# Designing a nanobody against a Streptobacillus single-stranded DNA-binding protein

Target, the single-stranded DNA-binding protein (possibly just one domain): MKSASFIGRMSYKSNIELKKNVKLIKFELAINKKDSDTEYFKFTAWGKMAEIIETYCQKGVKIWVRAEPRQLKIDGKEFVYFQVEAIELLEFKKENKKEILNNFDW

Starting nanobody, numbered sequentially like the target: QVQLVESGGGLVRTGGSLRLSCAASGSISSMSLVKWYRQAPGLQREWIATIYRLGSAGYASSVEGRFTGSRENEETVYLYLNNLEPEDTAVYYCEVLLRFSVEPYWGQGTQVTVSS

The predicted pose of the binder on its target:
């Protein structure tokens, strides 16, 4: 069993896609650290989880994510990606000048 | 099986207040995200509030400053409706995402009627 947990703010969310008739969405979390540059982590969600991400998440939401790290091999090189298992939407802070845009679900 | 029940609606005069509740029952469950909507006759369903896991809330501009959402506990959320106007007359619904779930639940709605 392998699992990793993250708390960060969503900096990017893709459009939903269909691959082999299964819904897929990708997103990125920005994780701020006190003494260093912001780190960015990328995630992939499938099926019902992809629908939840599409429906309920918007850029800037603070979110807890549990994901399974998975390995891909491409041209003999190994890459790691994070597949979403669970989320919780923790909080959202609106910028005053963007109130109308922040009320849209992406 | 989880059941959601909205309650607290009723008839109130302009300027009045109501407290709506959205409560989950059945199996052991905890609310992660709660969204409130309303639908007046002949109109599209309108999003009005979102209450996040940690208790912060966002509101539609049409209700901001008058409505307040809060979590009572893991199974119950309130929506306080203040300074009600006839235009607030609608059926109010909650939509709930339970913790660690991928399936949202909807209540049956509670009627709010604001008279002049």
């Amino acid at each position: 069993m392998k699992s990793a947990s993250f708390i960060g703010r969503m900096s990017y969310k893709s459009n939903i896609e269909l691959k082999k008739n299964v819904k897929l969405i990708k997103f990125e979390l920005a994780i701020n650290k006190k003494d260093s540059d912001t780190e960015y982590f990328k995630f992939t969600a499938w099926g019902k989880m992809a629908e939840i991400i599409e429906t309920y998440c918007q850029k800037g939401v603070k979110i807890w994510v549990r994901a399974e790290p998975r390995q891909l091999k491409i041209d003999g090189k190994e890459f790691v990606y994070f597949q979403v298992e669970a989320i919780e939407l923790l909080e959202f802070k609106k910028e005053n000048k963007k109130e109308i845009l922040n009320n849209f679900d992406w | 099986q989880v059941q959601l029940v909205e309650s607290g609606g009723g008839l109130v005069r302009t300027g009045g207040s109501l407290r709506l509740s959205c409560a989950a029952s059945g199996s052991i469950s905890s609310m992660s995200l709660v969204k409130w909507y309303r639908q007046a006759p002949g109109l599209q369903r309108e999003w009005i509030a979102t209450i996040y896991r940690l208790g912060s809330a966002g509101y539609a501009s049409s209700v901001e400053g008058r409505f307040t959402g809060s979590r009572e506990n893991e199974e119950t959320v309130y929506l306080y409706l203040n300074n009600l106007e006839p235009e607030d007359t609608a059926v109010y619904y909650c939509e709930v995402l339970l913790r660690f779930s991928v399936e949202p639940y909807w209540g049956q709605g509670t009627q709010v009627t604001v008279s002049s």

All structures and outcomes here are computed predictions, and real binding may differ.

## Design 1: S32N and K35F

Both swaps lie in the binder's CDR1. S32 hydrogen-bonds to target E88, while K35 rests against target Y56 and forms a salt bridge with D105.

The result is a large predicted loss, with no reliable binding pose. Phenylalanine cannot replace the lysine's charge, which may matter, but the two swaps cannot be judged separately.

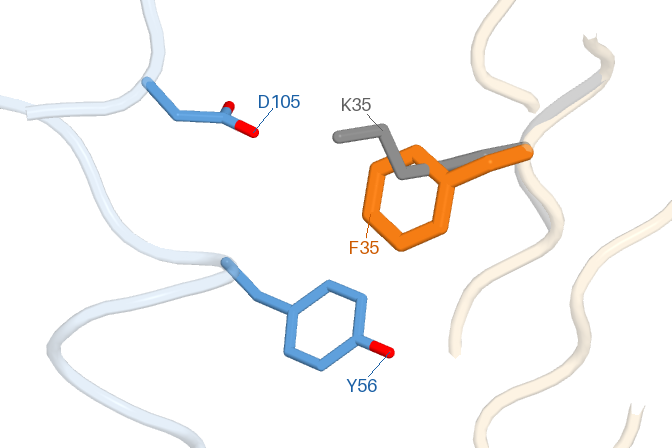
K35F overlaid on the parent pose near target Y56 and D105, with the old side chain gray, the new one orange and target residues blue. Each close-up shows one of several predicted models, with close polar atoms joined by dashes; only those that persist from model to model count as bonds in the text.

## Design 2: A57F

Binder A57, in CDR2, makes no consistent contact with the target.

Placing phenylalanine here makes the design underperform badly in silico, and its pose becomes uncertain. No lost side-chain contact explains this, though the ring may be too bulky for the loop's bound shape.

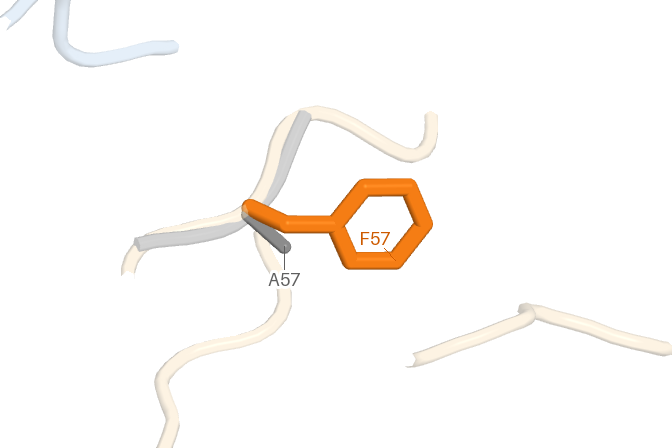
A57F overlaid on the parent pose, with no target residue close enough to show.

## Design 3: S56G and V102A

Binder S56, in CDR2, grazes target L90, E91 and F92. V102, in CDR3, sits against the helical target residues K48, M49 and I52.

The modelled interface deteriorates sharply, leaving no dependable pose. Alanine would cover less of the helix and glycine could loosen CDR2, so either swap, or both, may be responsible.

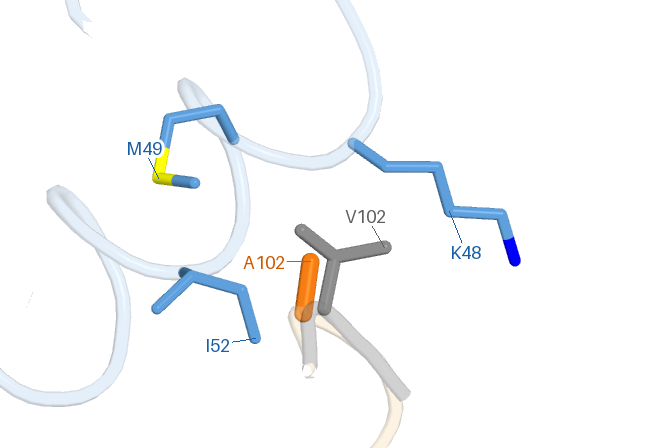
V102A overlaid on the parent pose beside target K48, M49 and I52.

## Design 4: P104F

Binder P104, in CDR3, only brushes target I52 and Y56.

This swap brings a predicted gain, and the design becomes the parent sequence. The phenylalanine lies against both residues, probably covering hydrophobic helix surface that proline hardly reaches.

Other contacts shift too. Binder K35 now hydrogen-bonds to target Y56, binder Y52 bonds to that residue's backbone, and framework W47 meets the target's own F104. Binder E95 loses its contacts with Y56, and S32 its hydrogen bond to target E88.

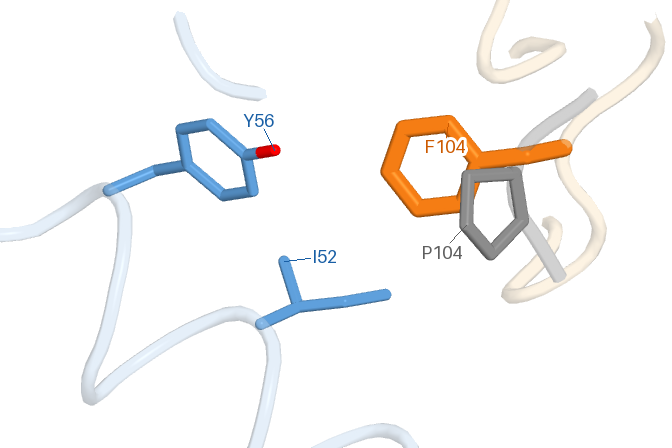
P104F with target I52 and Y56.

## Design 5: Y59E

Binder Y59, in CDR2, makes only glancing contact with target L101.

The modelled interface is essentially unchanged in quality, so the parent sequence stays. E59 forms a salt bridge with target K97, but the binder's framework E64 loses its own bridge to that lysine, and R53 loses packing against target E88. Exchanging one acidic partner for another may leave little net benefit.

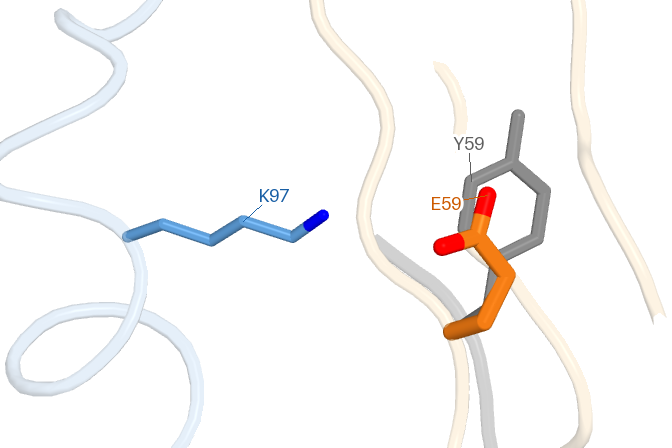
Y59E with target K97.

## Design 6: R99Y

Binder R99, in CDR3, lies along the target strand residue E88 and forms a salt bridge with it.

A large predicted loss follows, and the nanobody has no convincing placement. Tyrosine offers bulk and a hydroxyl but no positive charge, which suggests that the ion pair is important.

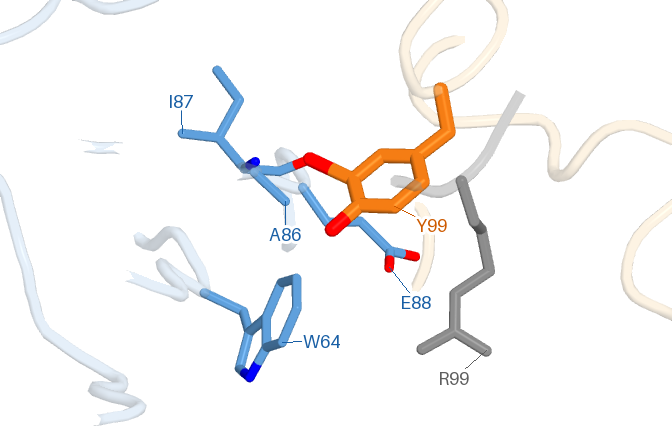
R99Y with target W64, A86, I87 and E88.

## Design 7: S56V and F100I

In the current parent sequence, CDR2 residue S56 contacts target E91 and F92 and hydrogen-bonds to the F92 backbone. Binder F100, in CDR3, rests against target W64 and A86.

The pair underperforms severely in silico, yielding no trustworthy pose. Valine lacks serine's hydroxyl, and isoleucine lacks a flat ring to set against tryptophan. Both are plausible causes, but neither is isolated.

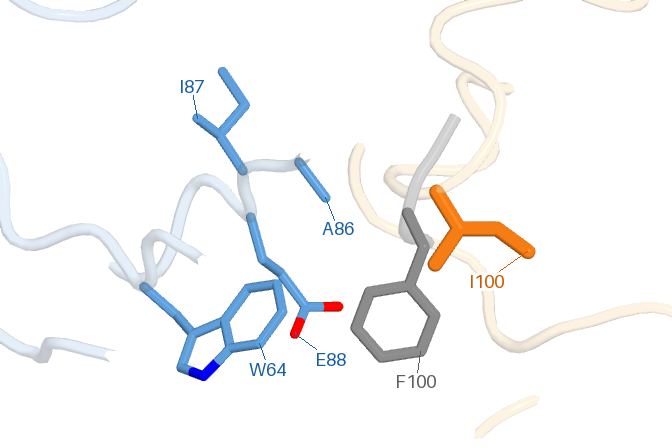
F100I overlaid on the parent pose near target W64, A86, I87 and E88.

## Design 8: M31I

Binder M31, in CDR1, has no lasting contact with the target.

With isoleucine, the modelled interface deteriorates. The new residue also stays clear of the target, while binder S32 regains its hydrogen bond to target E88 and binder W47 loses contact with target W106. The effect is presumably indirect, perhaps through the shape of CDR1.

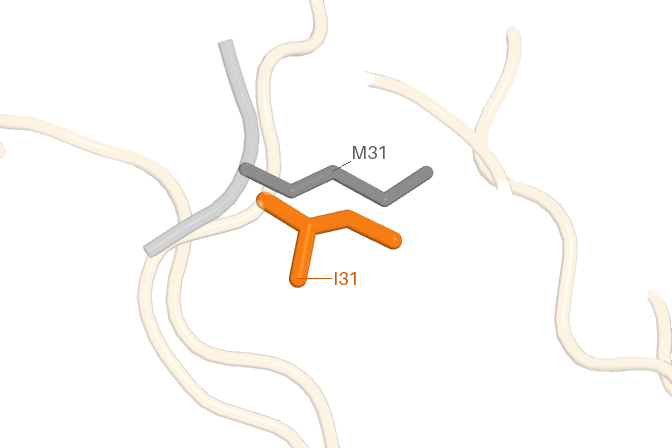
M31I, with no target residue near enough to draw.

## Design 9: L33M

Binder L33, in CDR1, touches both Y56 on a target helix and L89 on a strand.

This conservative swap produces a large predicted loss. Methionine reaches the same residues, so the contacts do not explain the result. Branched leucine may simply fit the space better than a flexible, linear chain.

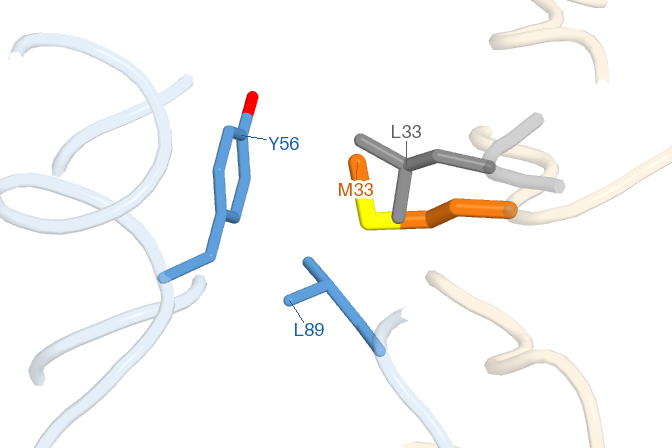
L33M with target Y56 and L89.

## Design 10: A57V

Binder A57, in CDR2, now lightly touches target F92 and K97.

The valine design underperforms in silico. V57 only skims F92. The hydrogen bonds from binder K35 and Y52 to target Y56 disappear, as does the contact of binder W47 with target F104, although S32 again bonds to target E88. Together with A57F, this suggests that position 57 has little room for enlargement.

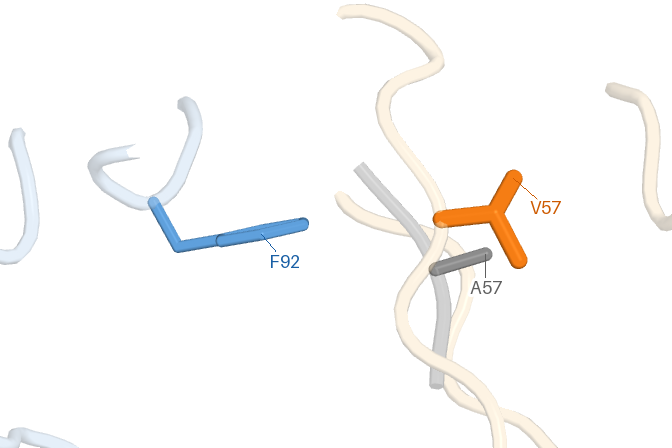
A57V with target F92.

## Design 11: F104Y

Binder F104, the CDR3 residue introduced in design 4, lies against target I52 and Y56.

Adding a hydroxyl gives a predicted loss. Tyrosine keeps both contacts, but target Y56 exchanges its hydrogen bonds with binder K35 and Y52 for a bond and packing with E95. Binder S56 loses contact with target E91, while S32 recovers its bond to target E88. The hydroxyl appears to shift the polar network back toward the starting arrangement.

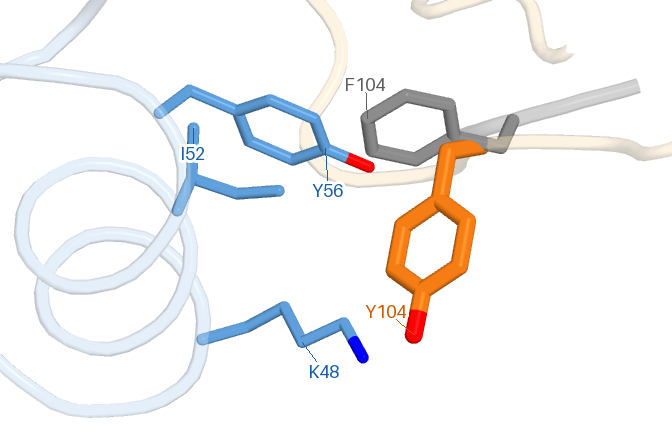
F104Y with target K48, I52 and Y56.

## Design 12: R99V

This swap returns to the CDR3 arginine that lies against target E88 and pairs with its charge.

The modelled interface deteriorates drastically, and no pose is well supported. Small valine and large tyrosine both fare badly, so the missing positive charge is a likelier explanation than size alone.

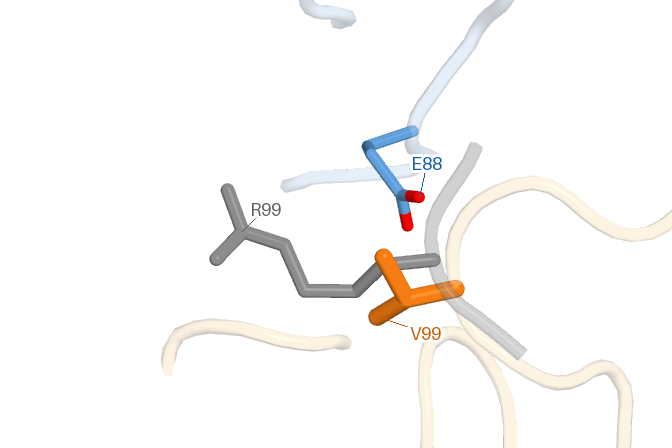
R99V with target E88.

## Design 13: L54H

Binder L54, in CDR2, makes a main-chain hydrogen bond with the backbone of target L90 and rests against L90 and E91.

Histidine underperforms leucine in silico. The backbone bond and L90 contact survive, but the E91 contact goes. A flat, polar ring probably covers this strand less well than an aliphatic side chain.

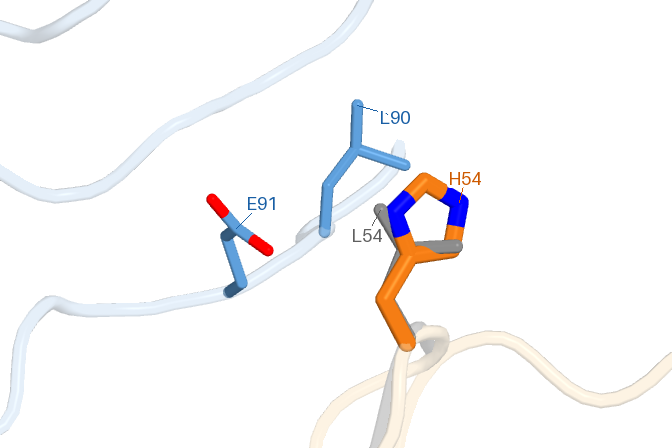
L54H with target L90 and E91.

## Design 14: Y52Q

Binder Y52, in CDR2, nestles among target V61, L89, L90, E91, F92 and F104, and hydrogen-bonds to the backbone of target Y56.

The predicted loss is large, and the pose can no longer be trusted. Glutamine can form hydrogen bonds, but it probably cannot replace a broad aromatic surface in these largely hydrophobic surroundings.

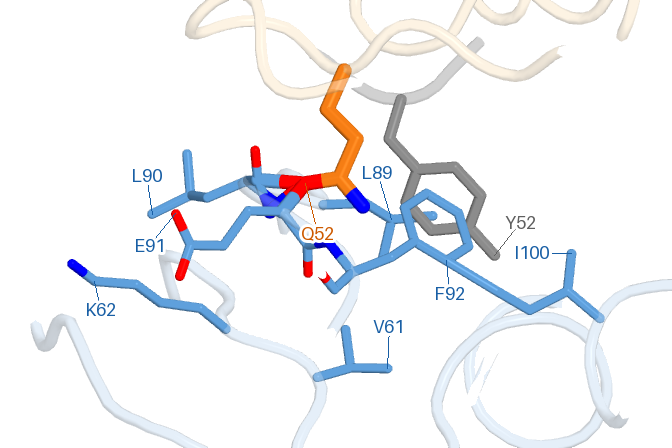
Y52Q with target V61, K62, L89, L90, E91, F92 and I100.

## Design 15: V102Y

Binder V102, in CDR3, fits against target K48, M49 and I52.

With tyrosine in its place, the design underperforms by a wide margin in silico and finds no settled pose. The ring may be too large for this spot on the helix. Design 3 is consistent with valine being a good size, although its second swap prevents a firm conclusion.

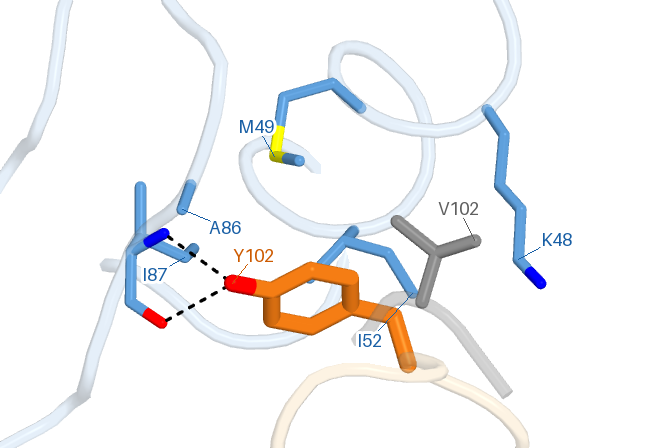
V102Y with target K48, M49, I52, A86 and I87.

## Design 16: T50N and G55I

Both swaps are in the binder's CDR2. T50 contacts target F104, and G55 just reaches target L90.

Here the modelled interface deteriorates greatly, with no credible pose remaining. Asparagine is a polar partner for an aromatic ring, and isoleucine may strain a turn that glycine accommodates. Their separate contributions are unknown.

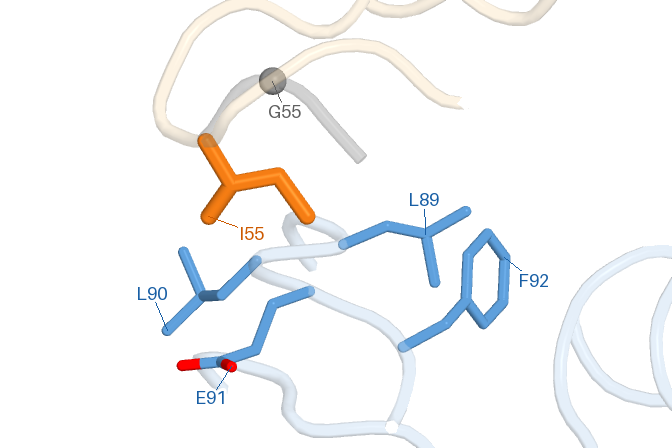
G55I with target L89, L90, E91 and F92.

## Design 17: T50I and G58L

Again both swaps fall in CDR2. Binder T50 touches target F104, while G58 lies at the fringe of target F92, K97 and L101.

This design outperforms the parent sequence in silico and replaces it. I50 keeps the contact with target F104, and L58 reaches target F92, I100, L101 and W106. Binder W47 loses contact with target F104, and Y52 with target E91. Filling a hydrophobic space that glycine leaves empty is an attractive explanation, but the gain belongs to the pair because neither swap is tested alone.

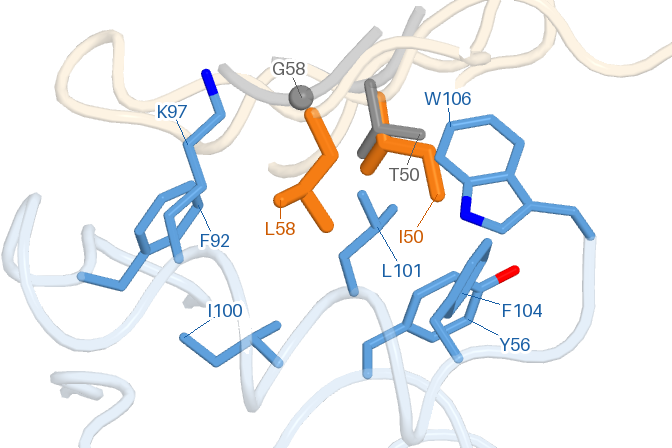
G58L and T50I with target Y56, F92, K97, I100, L101, F104 and W106.

## Design 18: Y59E

The swap from design 5 recurs, now alongside I50 and L58. Binder Y59, in CDR2, only grazes target L101 and W106.

This time the modelled interface improves, and the swap is kept. E59 again takes over the salt bridge to target K97 from binder E64. In addition, the backbone of binder A57 hydrogen-bonds to K97 and I50 meets target Y56, while binder Y52 loses contact with target L90. The neighbouring hydrophobic swaps may position CDR2 to hold the lysine better, illustrating how a swap's value can depend on its background.

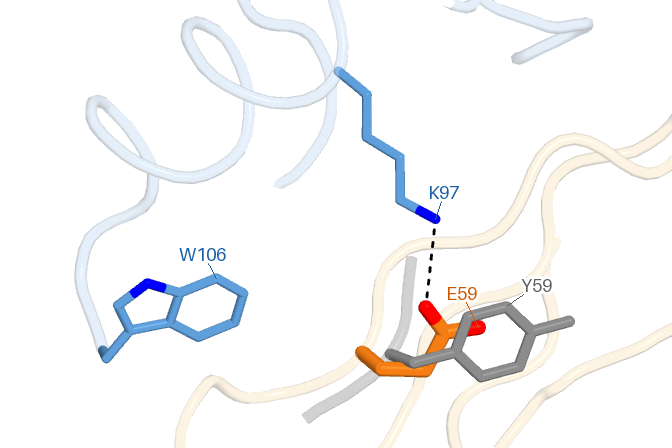
Y59E with target K97 and W106.

## The resulting nanobody

Design 18 is the best overall, carrying T50I, G58L, Y59E and P104F. It far outperforms the starting nanobody in silico, and its interface is predicted with confidence.

Final sequence: QVQLVESGGGLVRTGGSLRLSCAASGSISSMSLVKWYRQAPGLQREWIAIIYRLGSALEASSVEGRFTGSRENEETVYLYLNNLEPEDTAVYYCEVLLRFSVEFYWGQGTQVTVSS

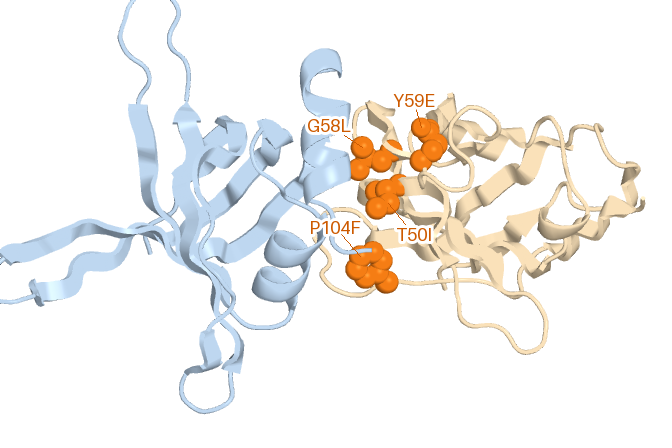
The whole final complex, with the target pale blue, the binder pale orange and side chains that differ from the start as orange spheres.

## What this target wants from a binder

The predictions favor a CDR2 that pairs with the target's strand and covers the hydrophobic surface beside it. Binder R53 and L54 make backbone hydrogen bonds along target L89 and L90, with leucine preferred to histidine at 54. Aromatic Y52 sits among target V61, L89 and F92, and S56 bonds to the F92 backbone. Aliphatic I50 and L58, favored as a pair, cover target Y56, F92, I100, L101 and F104 between them, while framework W47 meets target L101 and W106.

Against the target helix bearing K48, M49, I52 and Y56, the models prefer closely fitted nonpolar side chains: leucine at binder position 33, valine at 102 and phenylalanine at 104. Binder F100 supplies a ring against target W64, though its individual value is untested.

Complementary charges complete the predicted interface. Target E88 pairs with binder R53 and R99, and both neutral replacements for R99 fare badly. Target K48 pairs with binder E103. Target K97 pairs with E59, which gives a predicted gain only once I50 and L58 are present.

The predictions argue against enlarging binder A57, putting a bulky ring at 102, removing the ring at 52 or neutralizing 99. Even mild swaps such as M31I, L33M and F104Y bring predicted losses, so similar chemistry is no guarantee of a similar fit.